# Antibody design against a Mesorhizobium chagasin domain protein

The target is a proteinase inhibitor I42 chagasin domain-containing protein from Mesorhizobium. The sequence shown may be just one domain of it.

Target sequence: MANERATMNFQPAIGEQIVVELPATPGAGVVWSVPPAPAGCTITQIESKPDDTGIGGTTLQRFTVSCGKPGQIQLRFELKRPWEDIVRAVQPVTIDVK

The site includes strand residues Pro23 to Thr25, Val30, Leu79, Arg88 and Ala89, and a short helical turn from Pro26 to Ala28. Around these lie loops from the N-terminus, from the region of Ile55 and from the stretch between Arg81 and Val87.

The binder is an antibody Fv with a heavy chain (HC) and a light chain (LC). Its residues carry an HC or LC label, and unlabelled residues belong to the target. Numbering is sequential along each chain.

Starting design: VH: EVQLVESGGGLIQPGGSLRLSCVVSGFTISKYLMSWIRQAPGKGLEWVSVINLDGETYYADSVKGRFTISRDSSQNTLYLQMNSLRAEDTAVYYCARYSSGYDAWGQGTLVTVSS VL: DIQMTQSPSPLSASVGDRVTITCQASQDVYILLNWYQQKPGKAPKLLIHDASSLQAGVPSRFSGSGSGTDFTFTISSLQPEDIATYYCQQGFFVPFTFGGGTKVEIK

Predicted structure:
Amino acid sequence: MANERATMNFQPAIGEQIVVELPATPGAGVVWSVPPAPAGCTITQIESKPDDTGIGGTTLQRFTVSCGKPGQIQLRFELKRPWEDIVRAVQPVTIDVK
Amino acid sequence: EVQLVESGGGLIQPGGSLRLSCVVSGFTISKYLMSWIRQAPGKGLEWVSVINLDGETYYADSVKGRFTISRDSSQNTLYLQMNSLRAEDTAVYYCARYSSGYDAWGQGTLVTVSS
Amino acid sequence: DIQMTQSPSPLSASVGDRVTITCQASQDVYILLNWYQQKPGKAPKLLIHDASSLQAGVPSRFSGSGSGTDFTFTISSLQPEDIATYYCQQGFFVPFTFGGGTKVEIK
Repeated sequence: MANERATMNFQPAIGEQIVVELPATPGAGVVWSVPPAPAGCTITQIESKPDDTGIGGTTLQRFTVSCGKPGQIQLRFELKRPWEDIVRAVQPVTIDVK
Repeated sequence: EVQLVESGGGLIQPGGSLRLSCVVSGFTISKYLMSWIRQAPGKGLEWVSVINLDGETYYADSVKGRFTISRDSSQNTLYLQMNSLRAEDTAVYYCARYSSGYDAWGQGTLVTVSS
Repeated sequence: DIQMTQSPSPLSASVGDRVTITCQASQDVYILLNWYQQKPGKAPKLLIHDASSLQAGVPSRFSGSGSGTDFTFTISSLQPEDIATYYCQQGFFVPFTFGGGTKVEIK
């Protein structure tokens, strides 16, 4: 069963980018997958950076999200190995666009 | 049938070198994380090294700079080159495949490092 | 490196007892925690992957639970063939790390 994490919450303005940062271990093949972008939103994976809190060579995967319409959007990022269907964790993200 | 067979262990003096081999059958080694895991006599399991699908390699601090993991996909064989061996490297060395966990292991090959 | 603390070690129990082994990770490893059984002179055998998923062919008396840092492995009714050492292993941080092992004996 996938572990569901506490929801991350963001309150951007219309067109304002937020950055979702999630720890991953690409060396072990475990990465976060990007969810499908809802209509009016753009989700882009950008360059990862070292996880300054991490032990054992983790990195932070980084995703920008921007939305052109006000409203509440719910995203679910999934931690898995790309070649497998097994989802090992879910990160819910709620975006309240004003 | 998935099989992993290690070889190349033996008795060696400190400072010496050995190369371990692991011939696999029943799967393609380049499609999995492949590892060496060791167990000193009477002790627990210690992770040594991994080579991932992209060929990137990672090592335990205790062996970094001395051991090199590699693979030959055409021969479906994993290797561990061990240099500058120390007494604390004495262990049974297992070759193992990682999918959702280490779901396939060889029988192990014994490396003894003593004067 | 992530420290994996396993308890108890050792453990003595009678046939039919419920046996519980715990494993604590020094940092959040999500559900990437595996359990292995090792009998003397043999390679380890994967029993449970991703905290609670049984490997094919593993008897249903074995189970696992937990997430984050705290994990539990249970044998619901200990059988004589379950005499072995059990290891947990986290699979999120590199290097992967094993717990120190729990030797289970029949008294």

Nothing here is measured in the lab: all structures and outcomes are computational predictions. The starting design has no reliably predicted position on the target. It serves as the first running best, and each round applies replacements to the running best and is judged against it.

## The CDR loops of both chains

Round 1 puts asparagine in place of HC Ser100, in CDR-H3, and valine in place of LC Tyr30, in CDR-L1. The pair underperforms in silico and is dropped. One replacement enlarges a small polar side chain, and the other exchanges an aromatic ring for a short branched group. Neither design docks convincingly, so contacts cannot explain the difference.

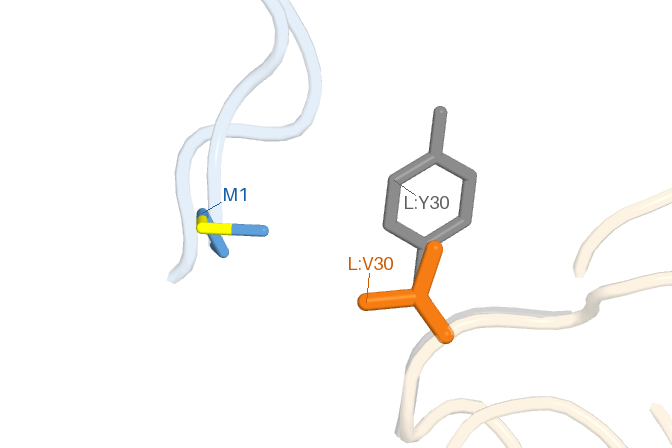
Valine in place of LC Tyr30 near target Met1, with the old binder laid onto the new pose; in close-ups the old side chain is gray, the new one orange and the target blue. Here and below, any dashes link polar atoms that lie close in one sampled model; the description keeps to bonds found in a majority of the models.

Round 2 tries glutamate in place of HC Tyr98 (CDR-H3) and valine in place of LC Asp28 (CDR-L1). The calculation disfavors the combination. A negative charge is added to one chain and removed from the other, but the binding mode remains uncertain and the starting design stays.

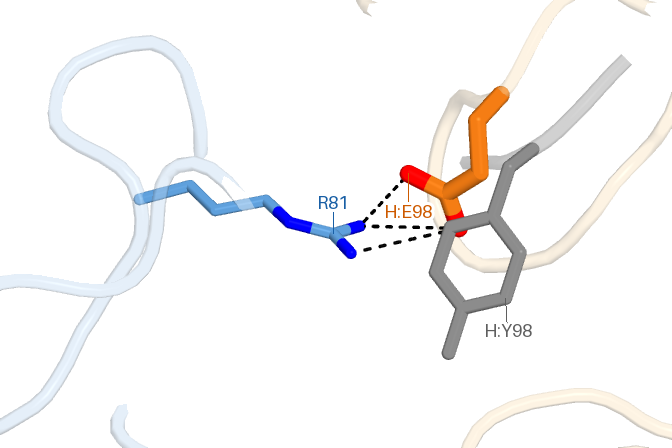
Glutamate in place of HC Tyr98, with target Arg81.

In round 3, phenylalanine goes in place of LC Tyr30 and tryptophan in place of LC Asp50, in CDR-L2. This is computed to be unfavorable. Losing a hydroxyl and a carboxylate makes the LC surface more hydrophobic without giving it a dependable place on the target.

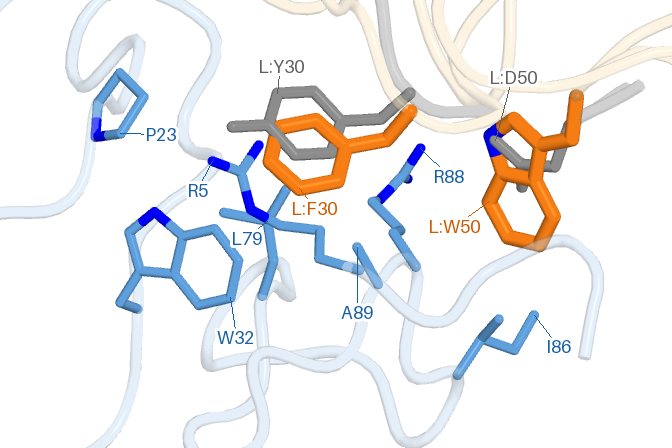
Phenylalanine in place of LC Tyr30 and tryptophan in place of LC Asp50, with target Arg5, Leu79, Ile86 and Arg88.

Round 4 has serine in place of HC Asn52 (CDR-H2) and tyrosine in place of LC Val94 (CDR-L3). It underperforms the running best in silico. The smaller polar group and added ring leave the docking unresolved, so no structural reason can be given.

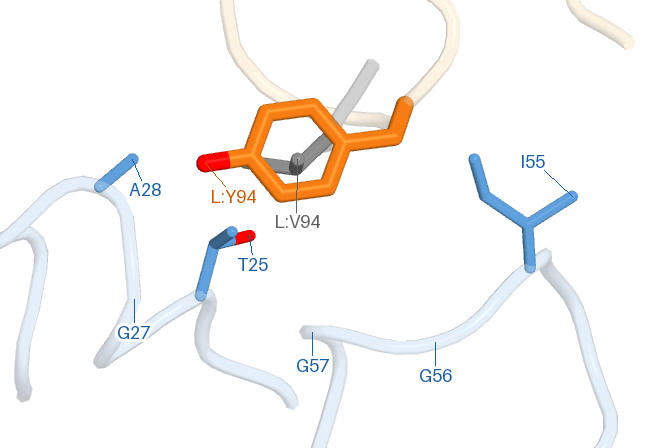
Tyrosine in place of LC Val94, with target Thr25, Gly27, Ala28 and Ile55.

Round 5 changes CDR-L3, with isoleucine in place of LC Phe92 and lysine in place of LC Pro95. Together they are disfavored by the calculation. Removing a proline can loosen a loop, and isoleucine lacks a flat ring face, but without a trustworthy complex these are only possible causes.

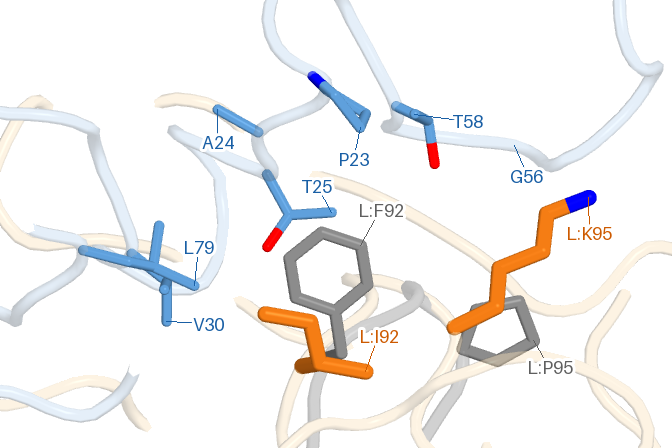
Isoleucine in place of LC Phe92 and lysine in place of LC Pro95, with target Ala24, Thr25, Val30 and Leu79.

Round 6 uses isoleucine in place of LC Gly91 and methionine in place of LC Phe92. The result is computed to be unfavorable, and the starting design remains the running best. Isoleucine restricts a backbone that glycine leaves flexible, though again there are no reliable contacts to interpret.

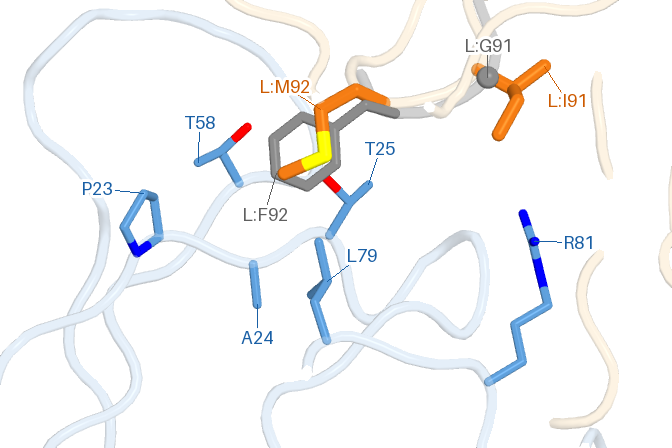
Isoleucine in place of LC Gly91 and methionine in place of LC Phe92, with target Ala24, Thr25, Leu79 and Arg81.

## CDR-H3 and the target loop around Glu84

Round 7 puts tyrosine in place of HC Ser99 and threonine in place of HC Ser100. This design outperforms the start in silico and becomes the running best. A well-defined complex now appears. HC Tyr99 lies against Trp83 and Glu84, while HC Thr100 hydrogen-bonds through its backbone to Glu84 and rests against Glu84 and Ile86. Both side chains offer more surface than serine, which may help CDR-H3 settle on this loop, although their contributions cannot be separated.

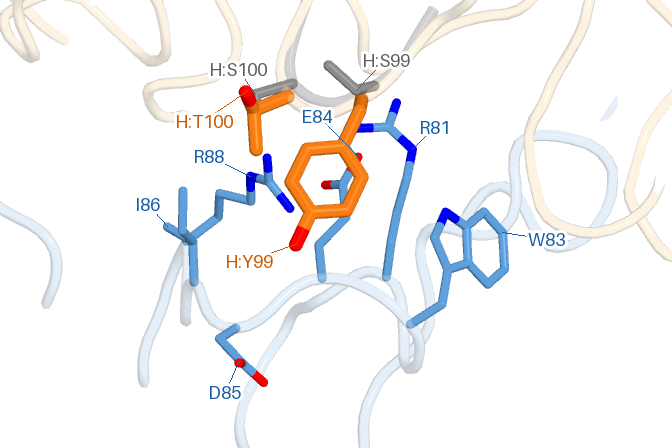
Tyrosine in place of HC Ser99 and threonine in place of HC Ser100, with target Trp83, Glu84 and Ile86.

Round 8 introduces aspartate in place of both HC Tyr98 and HC Tyr99. The calculation favors the pair, and both are carried forward. Where HC Tyr98 simply leans on Arg81, HC Asp98 forms a salt bridge with it.

There are apparent costs. Both aspartates sit near the like charge of Glu84, and the ring contacts of HC Tyr99 are gone. HC Thr100 leaves Ile86, and hydrogen bonds disappear between HC Asn52 and the Gly27 backbone and between the LC Gly91 backbone and Arg81. The salt bridge plausibly outweighs all this. Glutamate at HC 98 brings no gain in round 2, but it is longer and has a different partner replacement and background.

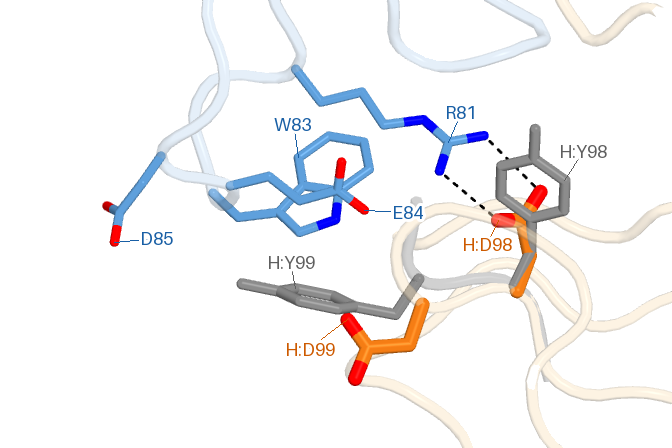
Aspartate in place of HC Tyr98 and HC Tyr99, with target Arg81, Trp83 and Glu84.

## The target's strands and neighboring loops

Round 9 tests phenylalanine in place of LC Ile31 and valine in place of LC Leu32, both in CDR-L1. It underperforms by a wide margin in silico and is discarded. In the running best, LC Ile31 touches Asn3 and Arg88, and LC Leu32 touches Val30 and Arg88. After the replacements, the antibody can no longer be placed with confidence. Enlarging one side chain while shortening its neighbor may spoil the fit around Arg88.

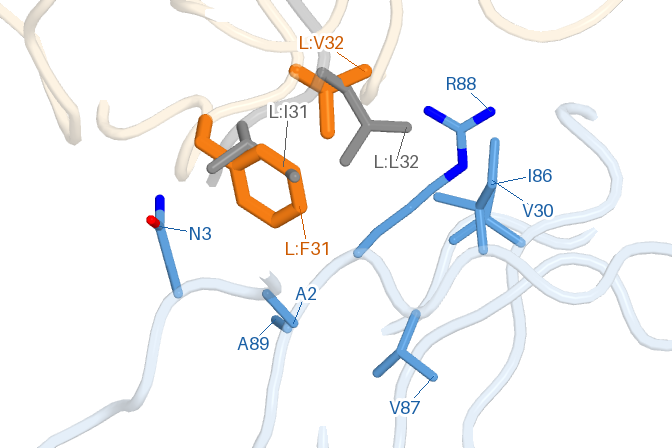
Phenylalanine in place of LC Ile31 and valine in place of LC Leu32, with target Asn3, Val30 and Arg88.

Round 10 brings aspartate in place of HC Asn52 and leucine in place of HC Asp99. This is computed to be unfavorable, so the round 8 design stands. HC 52 only grazes Pro26 in either form. HC Leu99 removes a like charge beside Glu84 but makes little contact there. HC Asp98 also escapes its close approach to Glu84, while LC Leu32 loses touch with Val30. The contacts do not clearly explain the result, but easing repulsion is not enough in this combination.

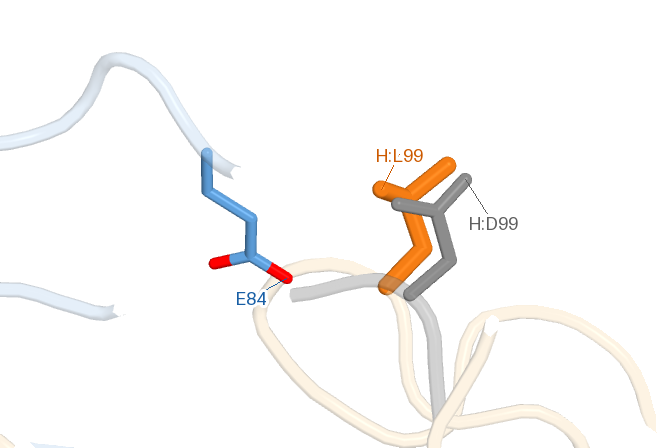
Leucine in place of HC Asp99, with target Glu84.

For round 11, valine stands in place of LC Phe92 and leucine in place of LC Phe93. The calculation strongly disfavors them, and neither is kept. LC Phe92 nestles against Ala24, Val30 and Leu79 and makes a backbone hydrogen bond to Thr25, while LC Phe93 covers Ile55 and Thr58. With both rings gone, the predicted docking becomes unreliable. The smaller side chains may fill this largely nonpolar surface too poorly.

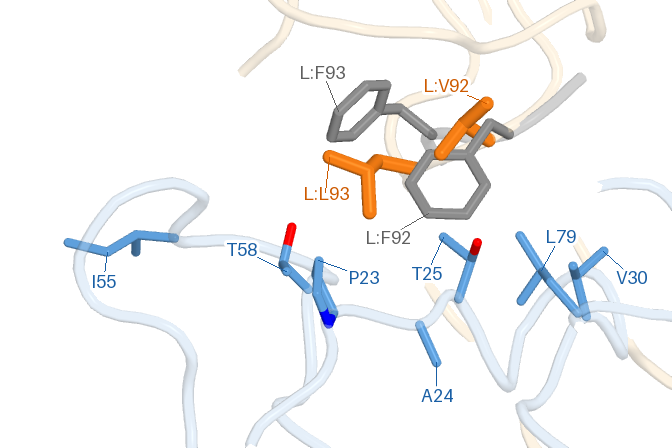
Valine in place of LC Phe92 and leucine in place of LC Phe93, with target Ala24, Val30, Ile55, Thr58 and Leu79.

Round 12 sets tyrosine in place of HC Asp99 and arginine in place of HC Thr100. The pair is computed to be favorable and joins HC Asp98 in the running best. HC Tyr99 lies against Glu84, where aspartate presents a like charge. HC Arg100 gives up the threonine side chain's hydrogen bond to Glu84, keeps the backbone one and extends along Glu84 and Ile86. LC Asp50 loses its packing against Arg88. A more positive CDR-H3 with larger side chains probably suits this acidic loop, though neither replacement can take the credit alone.

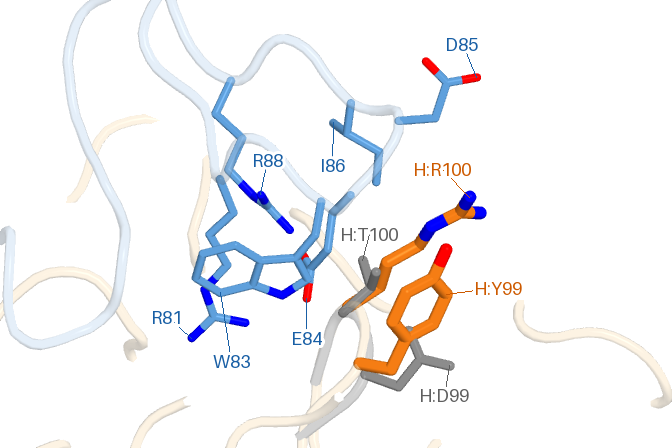
Tyrosine in place of HC Asp99 and arginine in place of HC Thr100, with target Trp83, Glu84, Asp85 and Ile86.

Round 13 combines glutamate in place of HC Arg100 with aspartate in place of LC Phe92. It badly underperforms in silico and is set aside. No dependable complex remains. HC Glu100 would bring negative charge to where arginine meets Glu84 and Ile86. LC Asp92 would put a carboxylate where a ring meets Ala24, Val30, Thr58 and Leu79. Either mismatch could account for the loss.

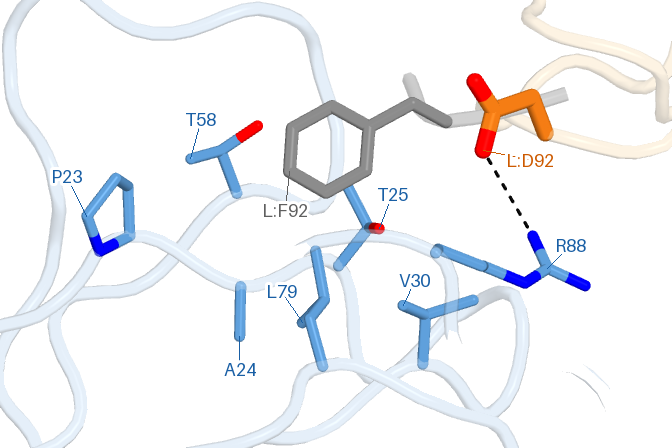
Aspartate in place of LC Phe92, with target Ala24, Val30, Thr58 and Leu79.

## CDR-L3, the CDR1 loops and the helical turn

Round 14 has tyrosine in place of LC Phe92 and aspartate in place of LC Phe93. It is favored by the calculation and becomes the running best. LC Tyr92 keeps the backbone hydrogen bond to Thr25 and sits against Thr25 and Val30, leaving Ala24, Thr58 and Leu79. LC Asp93 touches Thr25 rather than Ile55 and Thr58.

Contacts shift elsewhere too. HC Arg100 gains a salt bridge with Asp85, and LC Tyr30 a hydrogen bond to Arg5. LC Asp28 loses its salt bridge with Arg5, HC Leu33 parts from Ala28, and LC Leu32 from Val30. The benefit may therefore come from a reseating of the whole interface. Since a ring at LC 93 proves dispensable here, LC 92 seems the likelier source of trouble in round 11.

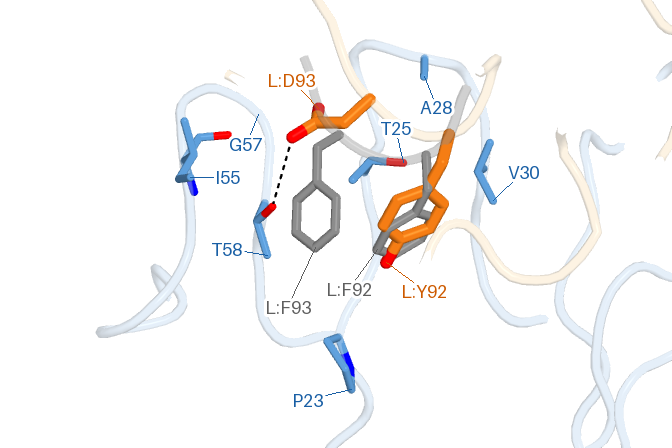
Tyrosine in place of LC Phe92 and aspartate in place of LC Phe93, with target Thr25, Val30, Ile55 and Thr58.

Round 15 puts tyrosine in place of HC Leu33, in CDR-H1, and valine in place of LC Leu32. The pair is computed to be strongly unfavorable and is dropped. HC Tyr33 keeps leucine's contact with Trp83, adds one with Ala28 and hydrogen-bonds to the backbone of Gly27 and Gly29. LC Val32 still touches Arg88, while HC Tyr99 loses Trp83. These contacts do not explain so large a fall. Valine at LC 32 also features in round 9, which makes it a suspect, but it is never tested alone.

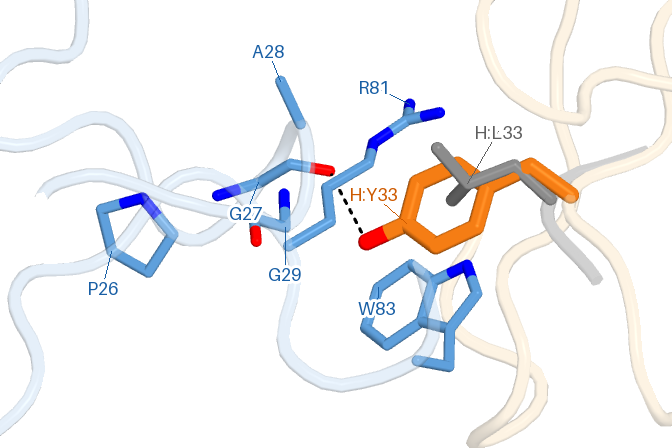
Tyrosine in place of HC Leu33, with target Gly27, Ala28, Gly29 and Trp83.

## The overall best design

The round 14 design is the best overall. It far outperforms the start in silico and has a confidently predicted interface. It differs from the start by HC Asp98, HC Tyr99, HC Arg100, LC Tyr92 and LC Asp93.

Final design: VH: EVQLVESGGGLIQPGGSLRLSCVVSGFTISKYLMSWIRQAPGKGLEWVSVINLDGETYYADSVKGRFTISRDSSQNTLYLQMNSLRAEDTAVYYCARDYRGYDAWGQGTLVTVSS VL: DIQMTQSPSPLSASVGDRVTITCQASQDVYILLNWYQQKPGKAPKLLIHDASSLQAGVPSRFSGSGSGTDFTFTISSLQPEDIATYYCQQGYDVPFTFGGGTKVEIK

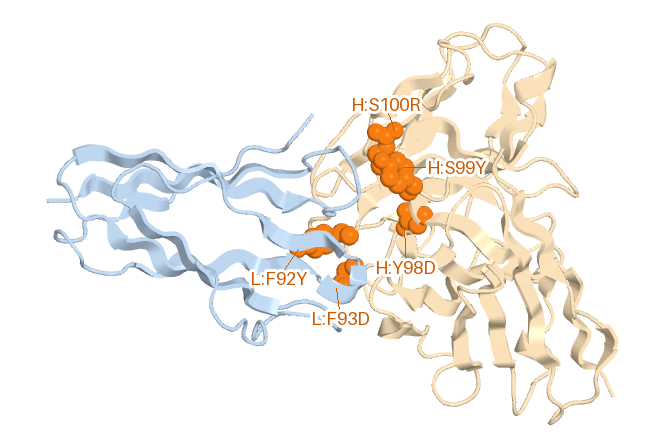
The whole final complex, with the target pale blue, the binder pale orange and the side chains that differ from the start as orange spheres.

## What the target wants from a binder

The predictions favor a CDR-H3 that matches the target loop's charges: aspartate at HC 98 for Arg81, tyrosine at HC 99 against Trp83 and Glu84, and arginine at HC 100 to reach Asp85 and Ile86 while its backbone bonds to Glu84. HC Leu33 and HC Leu53 also cover Trp83.

On the LC side, they favor an aromatic residue at LC 92 beside Thr25 and Val30, with aspartate accepted at LC 93 next to tyrosine. LC Ile31 and LC Leu32 rest on Arg88, which pairs with LC Asp50, and LC Tyr30 links Arg5 with Leu79 and Ala89.

The calculations argue against combinations that remove the ring at LC 92, shorten LC Leu32 to valine or make HC 100 acidic. Every round changes two residues, so these preferences are inferences about single positions, and added hydrogen bonds alone do not ensure better predicted binding.